# Side-chain swaps in a minibinder against a GNAT family N-acetyltransferase

The target was a GNAT family N-acetyltransferase from Hyphomicrobiales.

Target sequence: MRRDPLMHDMLMSIPKQTDNEAVQGWIERRRKETGGLFRVIASAETGAAVGFIQIGEVHHHNRIAHGGLAVSHHIQGKGLGRAAMSMIVQLGREELGLRKLMAEIRDDNFASIKLHLAAGYRIIGTMEQHFVDTKGDAHNVLLLERIL

Starting binder sequence: DKDFLILVLDFDFENPVIEVTVVKSDGGDFDYSRHYIKSETLLRDIYGLDLAHILNELGFLTEEQLRELLKSSPKRESHIEFLRIIRELVEESQ

Backbone model:
Amino acid sequence: MRRDPLMHDMLMSIPKQTDNEAVQGWIERRRKETGGLFRVIASAETGAAVGFIQIGEVHHHNRIAHGGLAVSHHIQGKGLGRAAMSMIVQLGREELGLRKLMAEIRDDNFASIKLHLAAGYRIIGTMEQHFVDTKGDAHNVLLLERIL
Amino acid sequence: DKDFLILVLDFDFENPVIEVTVVKSDGGDFDYSRHYIKSETLLRDIYGLDLAHILNELGFLTEEQLRELLKSSPKRESHIEFLRIIRELVEESQ
């Protein structure tokens, strides 16, 4: 249940109305208004949506952006996260022309940290008490980067 | 060693297309192929397939919000057609 800052911001952006039209509008806004990209991850075996990729906070002159992904815990197979990470890197490089991707990960989100390190990110620092969750609790956030 | 595939989907409602990127493990690296499904019907019917479930599993939706979203879920026939197209794309990326 750990939500990194990007995932928290995604949660706060979900419309209160959850019918198909509201979800379509939310997807369209994520797709158009971030200056980046949004993609749904689906299982090739079932066709079911199992997560998403987002790149946002794009600085066009510097060609740097922040990326994040979320995948369901219930999905078997260690390769799902690695494949999603390879795709965020490729999309950032090829679709957006980025030179660097940043990630902000709570220091207790061990699975995400391992996944990013395996994808060639490096930790550049800890931002202490950087993120306040919905309960008002402050959390340390690791700042990671990957040159593309 | 386990071969696996994921699909990375872009739902383009302005130029009605579903862009499907098949991501496949290739001996430790990943291979990508990009495909386009030009079907306004599938786009309208499939984008909500299980997205509600994943948002619920990630804690973004309550049970009540999930139930309400599923009342508007795409028709099963469109889901079956989407899976058929996906299977063909997966087989072609071999």

All structures and effects on binding reported here were computed, not measured.

## 1. Mutant F4H/F13L

In the starting design, the initial running best, binder F4 on strand 1 lay against target G79 and A83, and loop residue F13 against target Q24 and E28. The F4H/F13L mutant seemed, by prediction, to bind far less strongly than the running best. H4 only grazed target A44, and L13 target E28. Reduced packing at either site may have been responsible.

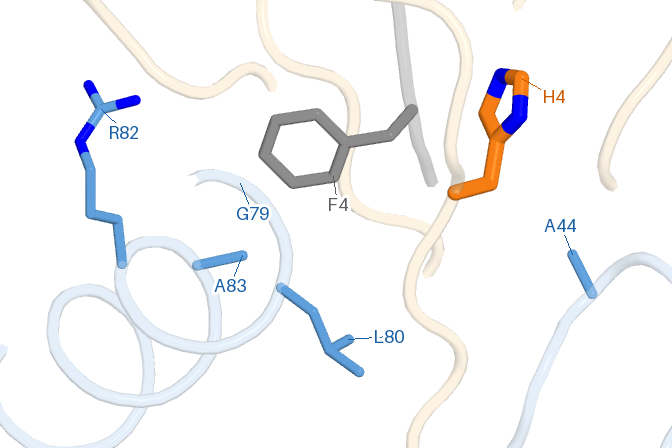
F4H with target A44, G79, L80, R82 and A83 (old side chain gray, new orange, target residues blue). Only one of the repeated predictions is pictured each time, with dashes for its possible hydrogen bonds; the text counts only contacts that most of the models share.

## 2. Mutant E14L

Binder loop residue E14 formed a salt bridge with target K32. Applied to the running best, E14L was predicted to disfavor binding strongly. The mutant could not be placed reliably on the target. Leucine cannot pair with lysine's charge, so the bridge may have helped anchor the starting design.

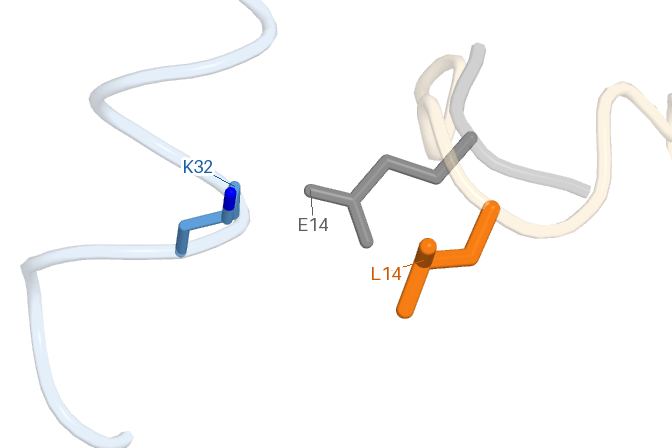
E14L, overlaid on the earlier design's pose, with target K32.

## 3. Mutant S73N

Binder loop residue S73 made no consistent target contact. When S73N was assessed, the binder was predicted to perform like the running best, and the swap was not kept. N73 also lacked a stable partner, probably making this polar exchange unimportant.

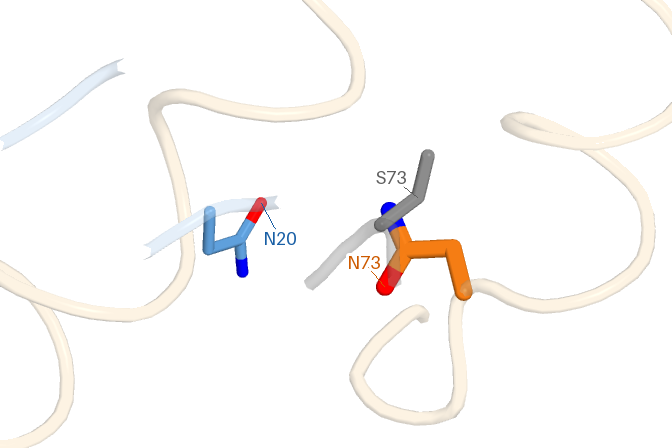
S73N with target N20.

## 4. Mutant D10G/Y47H/I54L

Binder D10 on strand 1 formed salt bridges with target R31 and R39. On helix 1, Y47 hydrogen-bonded to the target N20 backbone and touched V23, Q24 and I27, while binder I54 met target A49, V50 and S72. Bearing D10G, Y47H and I54L, the binder was predicted to bind more strongly and became the running best.

L54 additionally reached target G51 and F52, suggesting that leucine's branching fitted this strand surface better. H47 touched target N20 and Q24. G10 gave up both bridges, although binder E19 now paired with target R39. No swap could be credited alone.

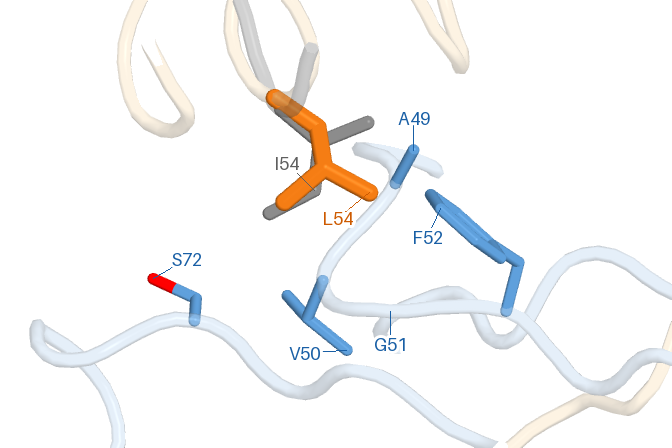
I54L with target A49, V50, G51, F52 and S72.

## 5. Mutant F13Y/R34L/H47T

Binder F13 contacted target Q24, I27 and E28, R34 on strand 3 paired with target E95, and binder H47 touched target N20 and Q24. F13Y, R34L and H47T were evaluated together, giving a far looser predicted binder than the running best. No dependable pose emerged. Removal of the salt bridge was one possible cause, inseparable from the other swaps.

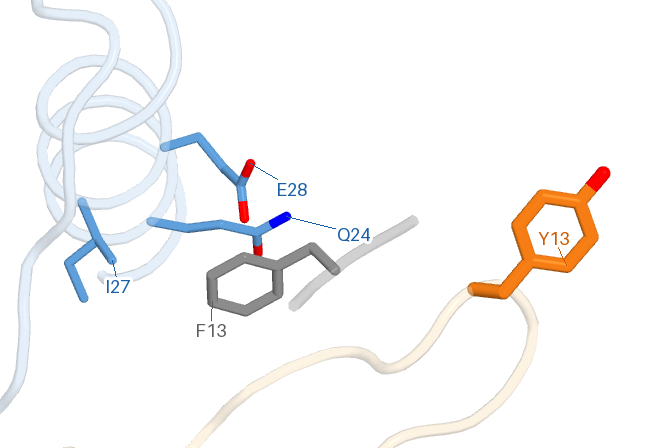
F13Y, overlaid on the earlier design's pose, with target Q24, I27 and E28.

## 6. Mutant L51M/F60Y/L69R

Binder L51 on helix 1 touched target I27; loop residue F60 met target R3, L11 and I14; and L69 on helix 2 met target D19, N20 and V23. The L51M/F60Y/L69R mutant appeared in the model to bind far less strongly than the running best. The binder shifted, M51 and R69 lost steady contact, and Y60 hydrogen-bonded to the backbone of target E45 and T46. These bonds apparently could not replace the hydrophobic packing.

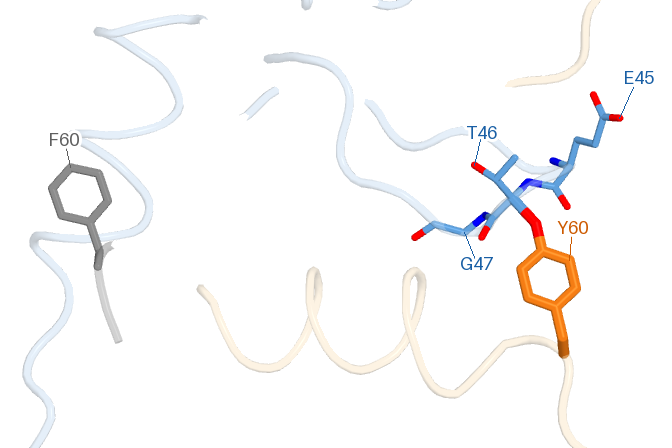
F60Y with target E45, T46 and G47, the old binder overlaid on the new pose.

## 7. Mutant V8I/F60M/H79L

Binder V8 on strand 1 rested on target R39 and M87, and binder F60 on target R3, L11 and I14. H79 on helix 3 hydrogen-bonded to the target T46 backbone. Applied to the running best, V8I, F60M and H79L heavily disfavored predicted binding. The pose was too uncertain to distinguish among strand crowding, a missing ring and a lost hydrogen bond as causes.

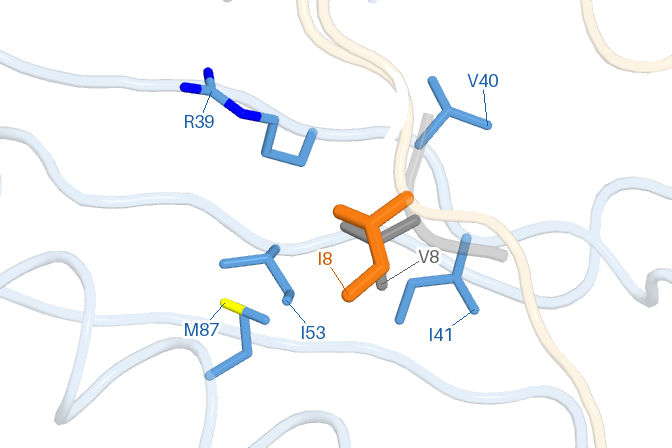
V8I with target R39, V40, I41, I53 and M87.

## 8. Mutant I6W/D50S

Binder I6 on strand 1 touched target L80, while D50 on helix 1 brushed target A48 and A49. Carrying I6W and D50S, the binder was computed to bind more strongly and became the running best.

W6 spanned target S43, V50, K78 and L80, while S50 skimmed target A49. Binder F4 traded target G79 and A83 for K78. The broad indole may have filled space that isoleucine left open, and removing a charge beside two alanines may also have helped.

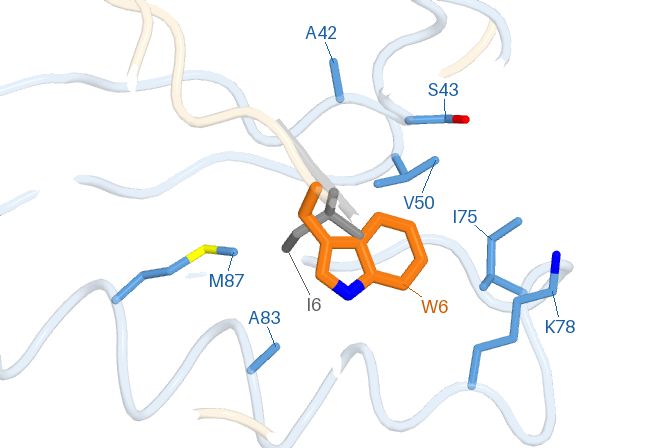
I6W with target A42, S43, V50, I75 and K78.

## 9. Mutant S50I

Binder S50 had only marginal contact with target A49. S50I was evaluated alone, and the result was a tighter predicted binder than the running best, which it replaced.

I50 settled against target V40 and the pose shifted, adding hydrogen bonds from binder Y32 to target S86 and from binder E57 to target H74. A hydrophobic side chain probably suited the valine better than serine did, though the repositioning may have contributed.

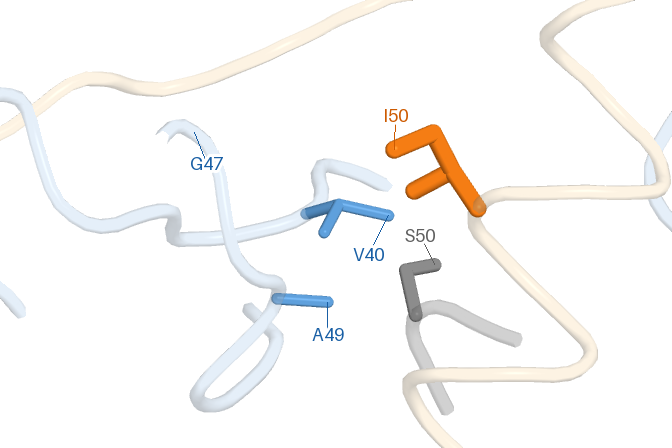
S50I with target V40, G47 and A49.

## 10. Mutant V23L/L55V/Q65M

Binder V23 on strand 2 grazed target A83 and M87, L55 on helix 1 met target V23 and W26, and Q65 on helix 2 hydrogen-bonded to the target T18 backbone. The V23L/L55V/Q65M mutant seemed, by prediction, to bind less strongly than the running best. L23 contacted target M87, V55 kept the same partners, and M65 lay against target T18 and D19. The lost hydrogen bond or valine's shorter reach may have mattered.

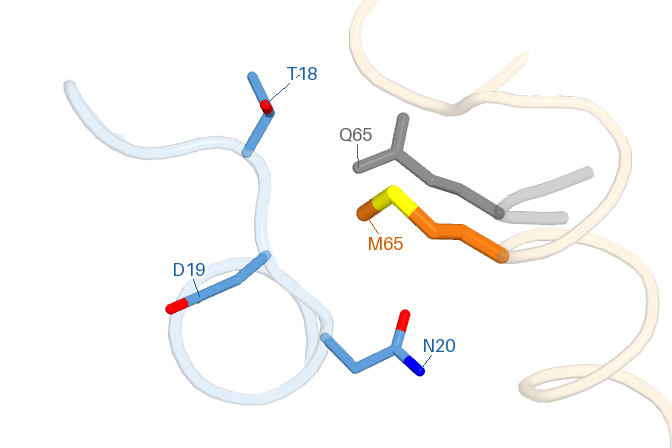
Q65M with target T18, D19 and N20.

## 11. Mutant E57F

Binder E57 on helix 1 hydrogen-bonded to target loop residues S72 and H74. Applied to the running best, E57F disfavored modelled binding. F57 covered target A49, V50, G51 and S72, but binder L51, L54 and L58 each lost some packing. The ring apparently did not compensate for the carboxylate's hydrogen bonds and may have displaced its neighbors.

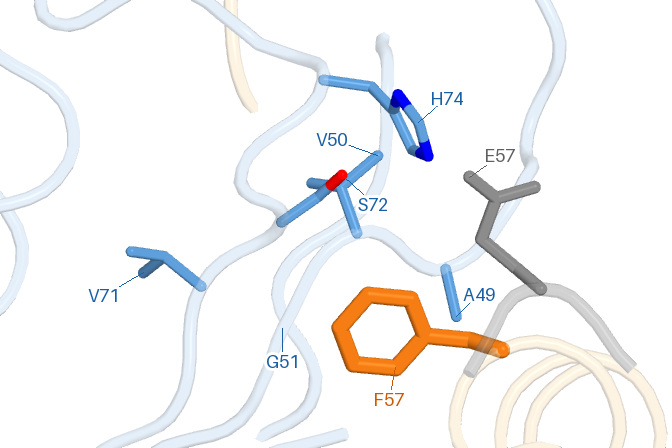
E57F with target A49, V50, G51, S72 and H74.

## 12. Mutant F11L/F30L

Binder F11 on strand 1 brushed target V40, and F30 on strand 3 lay on target R82 and A83. Assessed with F11L and F30L, the binder was predicted to underperform the running best. L11 only skimmed target I27, E28 and R31. L30 moved to target S86, which lost its hydrogen bond to binder Y32. Leucine may have covered this target helix less well than a ring.

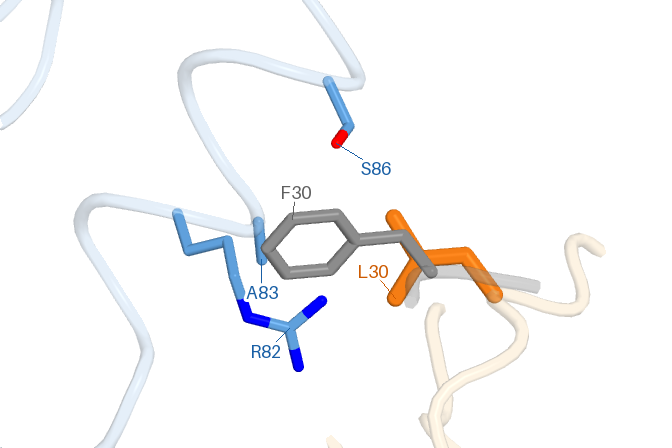
F30L with target R82, A83 and S86.

## 13. Mutant G28Q/G48N/L51F

Binder loop residue G28 grazed target R82, G48 on helix 1 grazed target I27, and binder L51 sat among target W26, I27, R30 and F38. Bearing G28Q, G48N and L51F, the binder had roughly unchanged predicted strength and was not kept. Q28 remained peripheral, N48 hydrogen-bonded to target R31, and F51 added target V40 to leucine's partners. The contacts did not explain why these additions brought no gain.

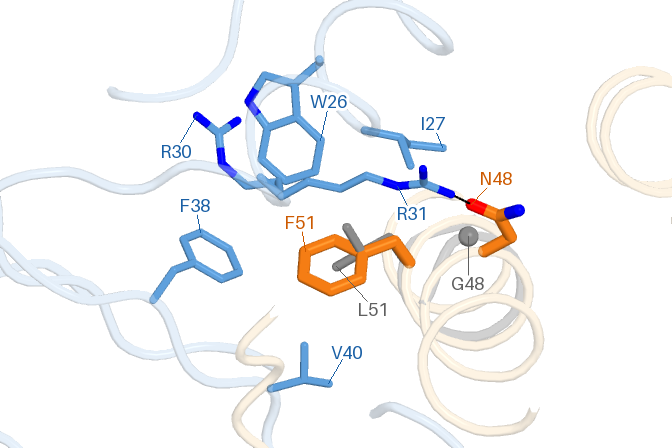
L51F and G48N with target W26, I27, R30, R31, F38 and V40.

## 14. Mutant L9I/L54F

Binder L9 on strand 1 shared a backbone hydrogen bond with target V40, and binder L54 contacted target F38, A49, G51 and F52. Evaluating L9I with L54F gave a far looser predicted binder than the running best. I9 kept the bond, F54 exchanged target G51 for V40, and binder L7 and E57 lost contacts. The bulkier ring or the altered strand branching may have disturbed the surrounding fit.

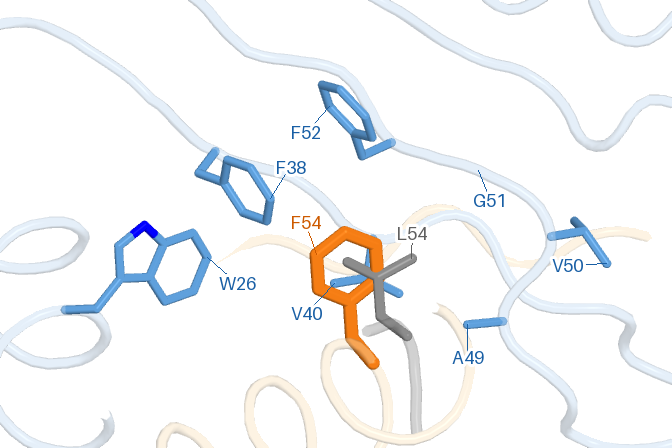
L54F with target F38, V40, A49, G51 and F52.

## 15. Mutant L54I/E68R

Binder L54 lay against target F38, A49, G51 and F52, while E68 on helix 2 scarcely reached target N20. The L54I/E68R mutant appeared in the model to bind far less strongly than the running best. I54 touched target A49, V50 and G51 but neither phenylalanine, and R68 had no stable partner. Together with mutant 4, this suggested a preference for leucine, although the charge reversal could have contributed.

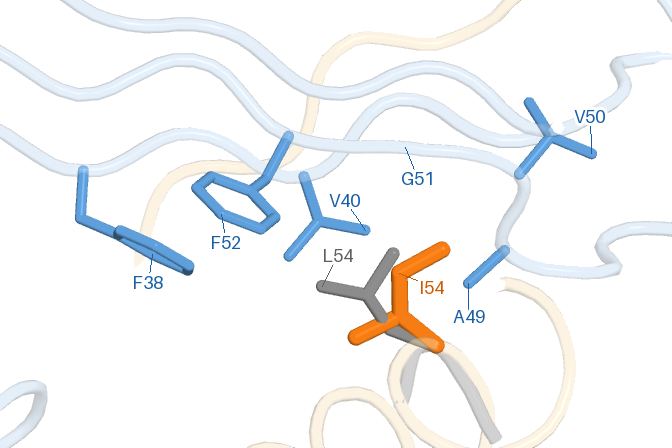
L54I with target F38, A49, V50, G51 and F52.

## 16. Mutant E57K/G59R/L69K

Binder E57 hydrogen-bonded to target S72 and H74, loop residue G59 brushed target R2 and R3, and binder L69 touched target Q24. Applied to the running best, E57K, G59R and L69K strongly disfavored predicted binding. The binder moved, neither lysine held a contact, and R59 hydrogen-bonded to the target A44 backbone. Losing glutamate's bonds and adding positive charge near target arginines were plausible causes.

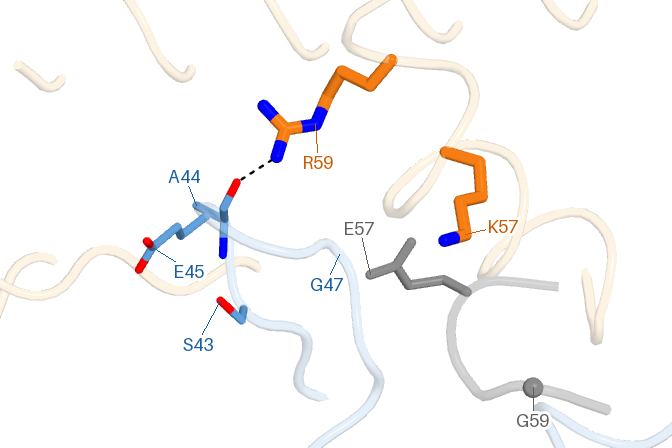
G59R and E57K with target S43, A44, E45 and G47, the old binder overlaid on the new pose.

## 17. Mutant L7A/F13L

Binder L7 on strand 1 paired with the target A42 backbone and covered A42, S43 and A44, while binder F13 rested on target R31. With L7A and F13L assessed together, the binder underperformed the running best in the prediction. A7 kept only the backbone bond, and L13 hardly reached target R31. Strand pairing probably needed support from side-chain packing.

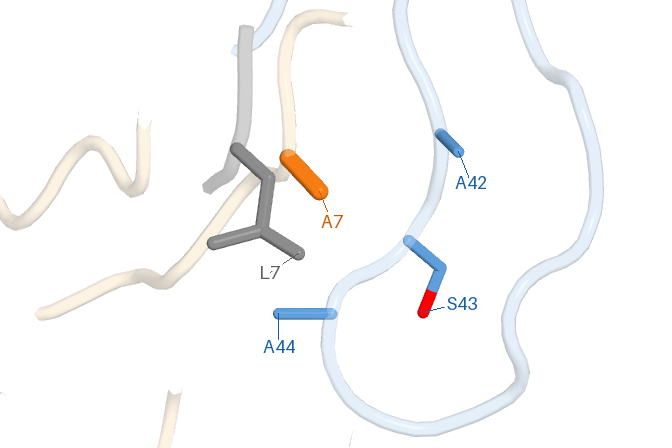
L7A with target A42, S43 and A44.

## 18. Mutant D1S/L69Y

The binder's N-terminal D1 had no consistent partner, and its L69 touched target Q24. Bearing D1S and L69Y, the binder was predicted to bind about as strongly as the running best and was not kept. S1 stayed unengaged, while Y69 hydrogen-bonded to target Q24 and touched I27. Lost contacts at binder F30 and Y32 may have offset these additions.

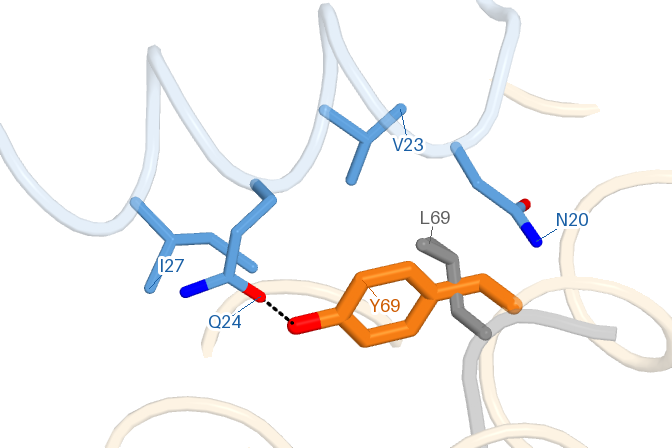
L69Y with target N20, V23, Q24 and I27.

## The final design and what the predictions favored

Mutant 9 was the overall best. It carried D10G, Y47H, I54L, I6W and D50I (by way of serine), had a confidently modelled interface, and was predicted to bind far better than the starting design.

Final binder sequence: DKDFLWLVLGFDFENPVIEVTVVKSDGGDFDYSRHYIKSETLLRDIHGLILAHLLNELGFLTEEQLRELLKSSPKRESHIEFLRIIRELVEESQ

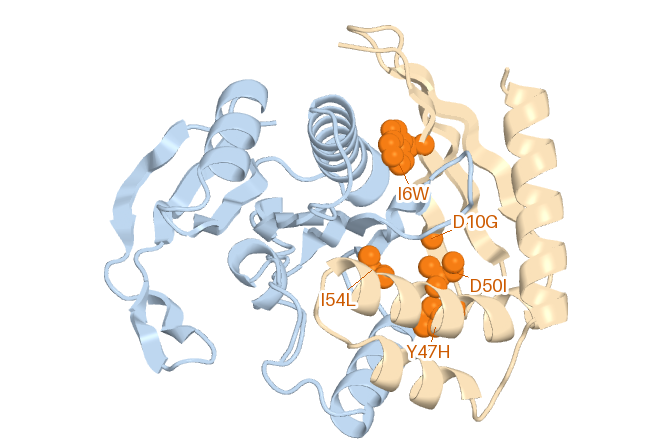
The final complex, with the target pale blue, the binder pale orange and side chains differing from the start as orange spheres.

The predictions favored a binder strand paired through the backbones of L7 and L9 with target A42 and V40, supported by large hydrophobic side chains at F4, W6 and L7. On helix 1, they favored I50 against target V40, L54 against target F38 and F52, and a hydrogen-bonding glutamate at 57 facing target S72 and H74. Binder F30 and Y32 covered the target helix spanning R82 to M87. Single swaps supported the choices at 50 and 57, whereas those at 4, 6, 7, 30 and 54 rested on combined swaps. Aromatic residues appeared tolerated at binder positions 51 and 69.

The predictions argued against hydrophobic replacements for binder E57 or, in the starting design, E14. With less certainty about individual swaps, they also disfavored replacing the binder's phenylalanines at 4, 13, 30 and 60, shortening L7, placing isoleucine or phenylalanine at 54, and adding positive charge at 57, 59, 68 or 69.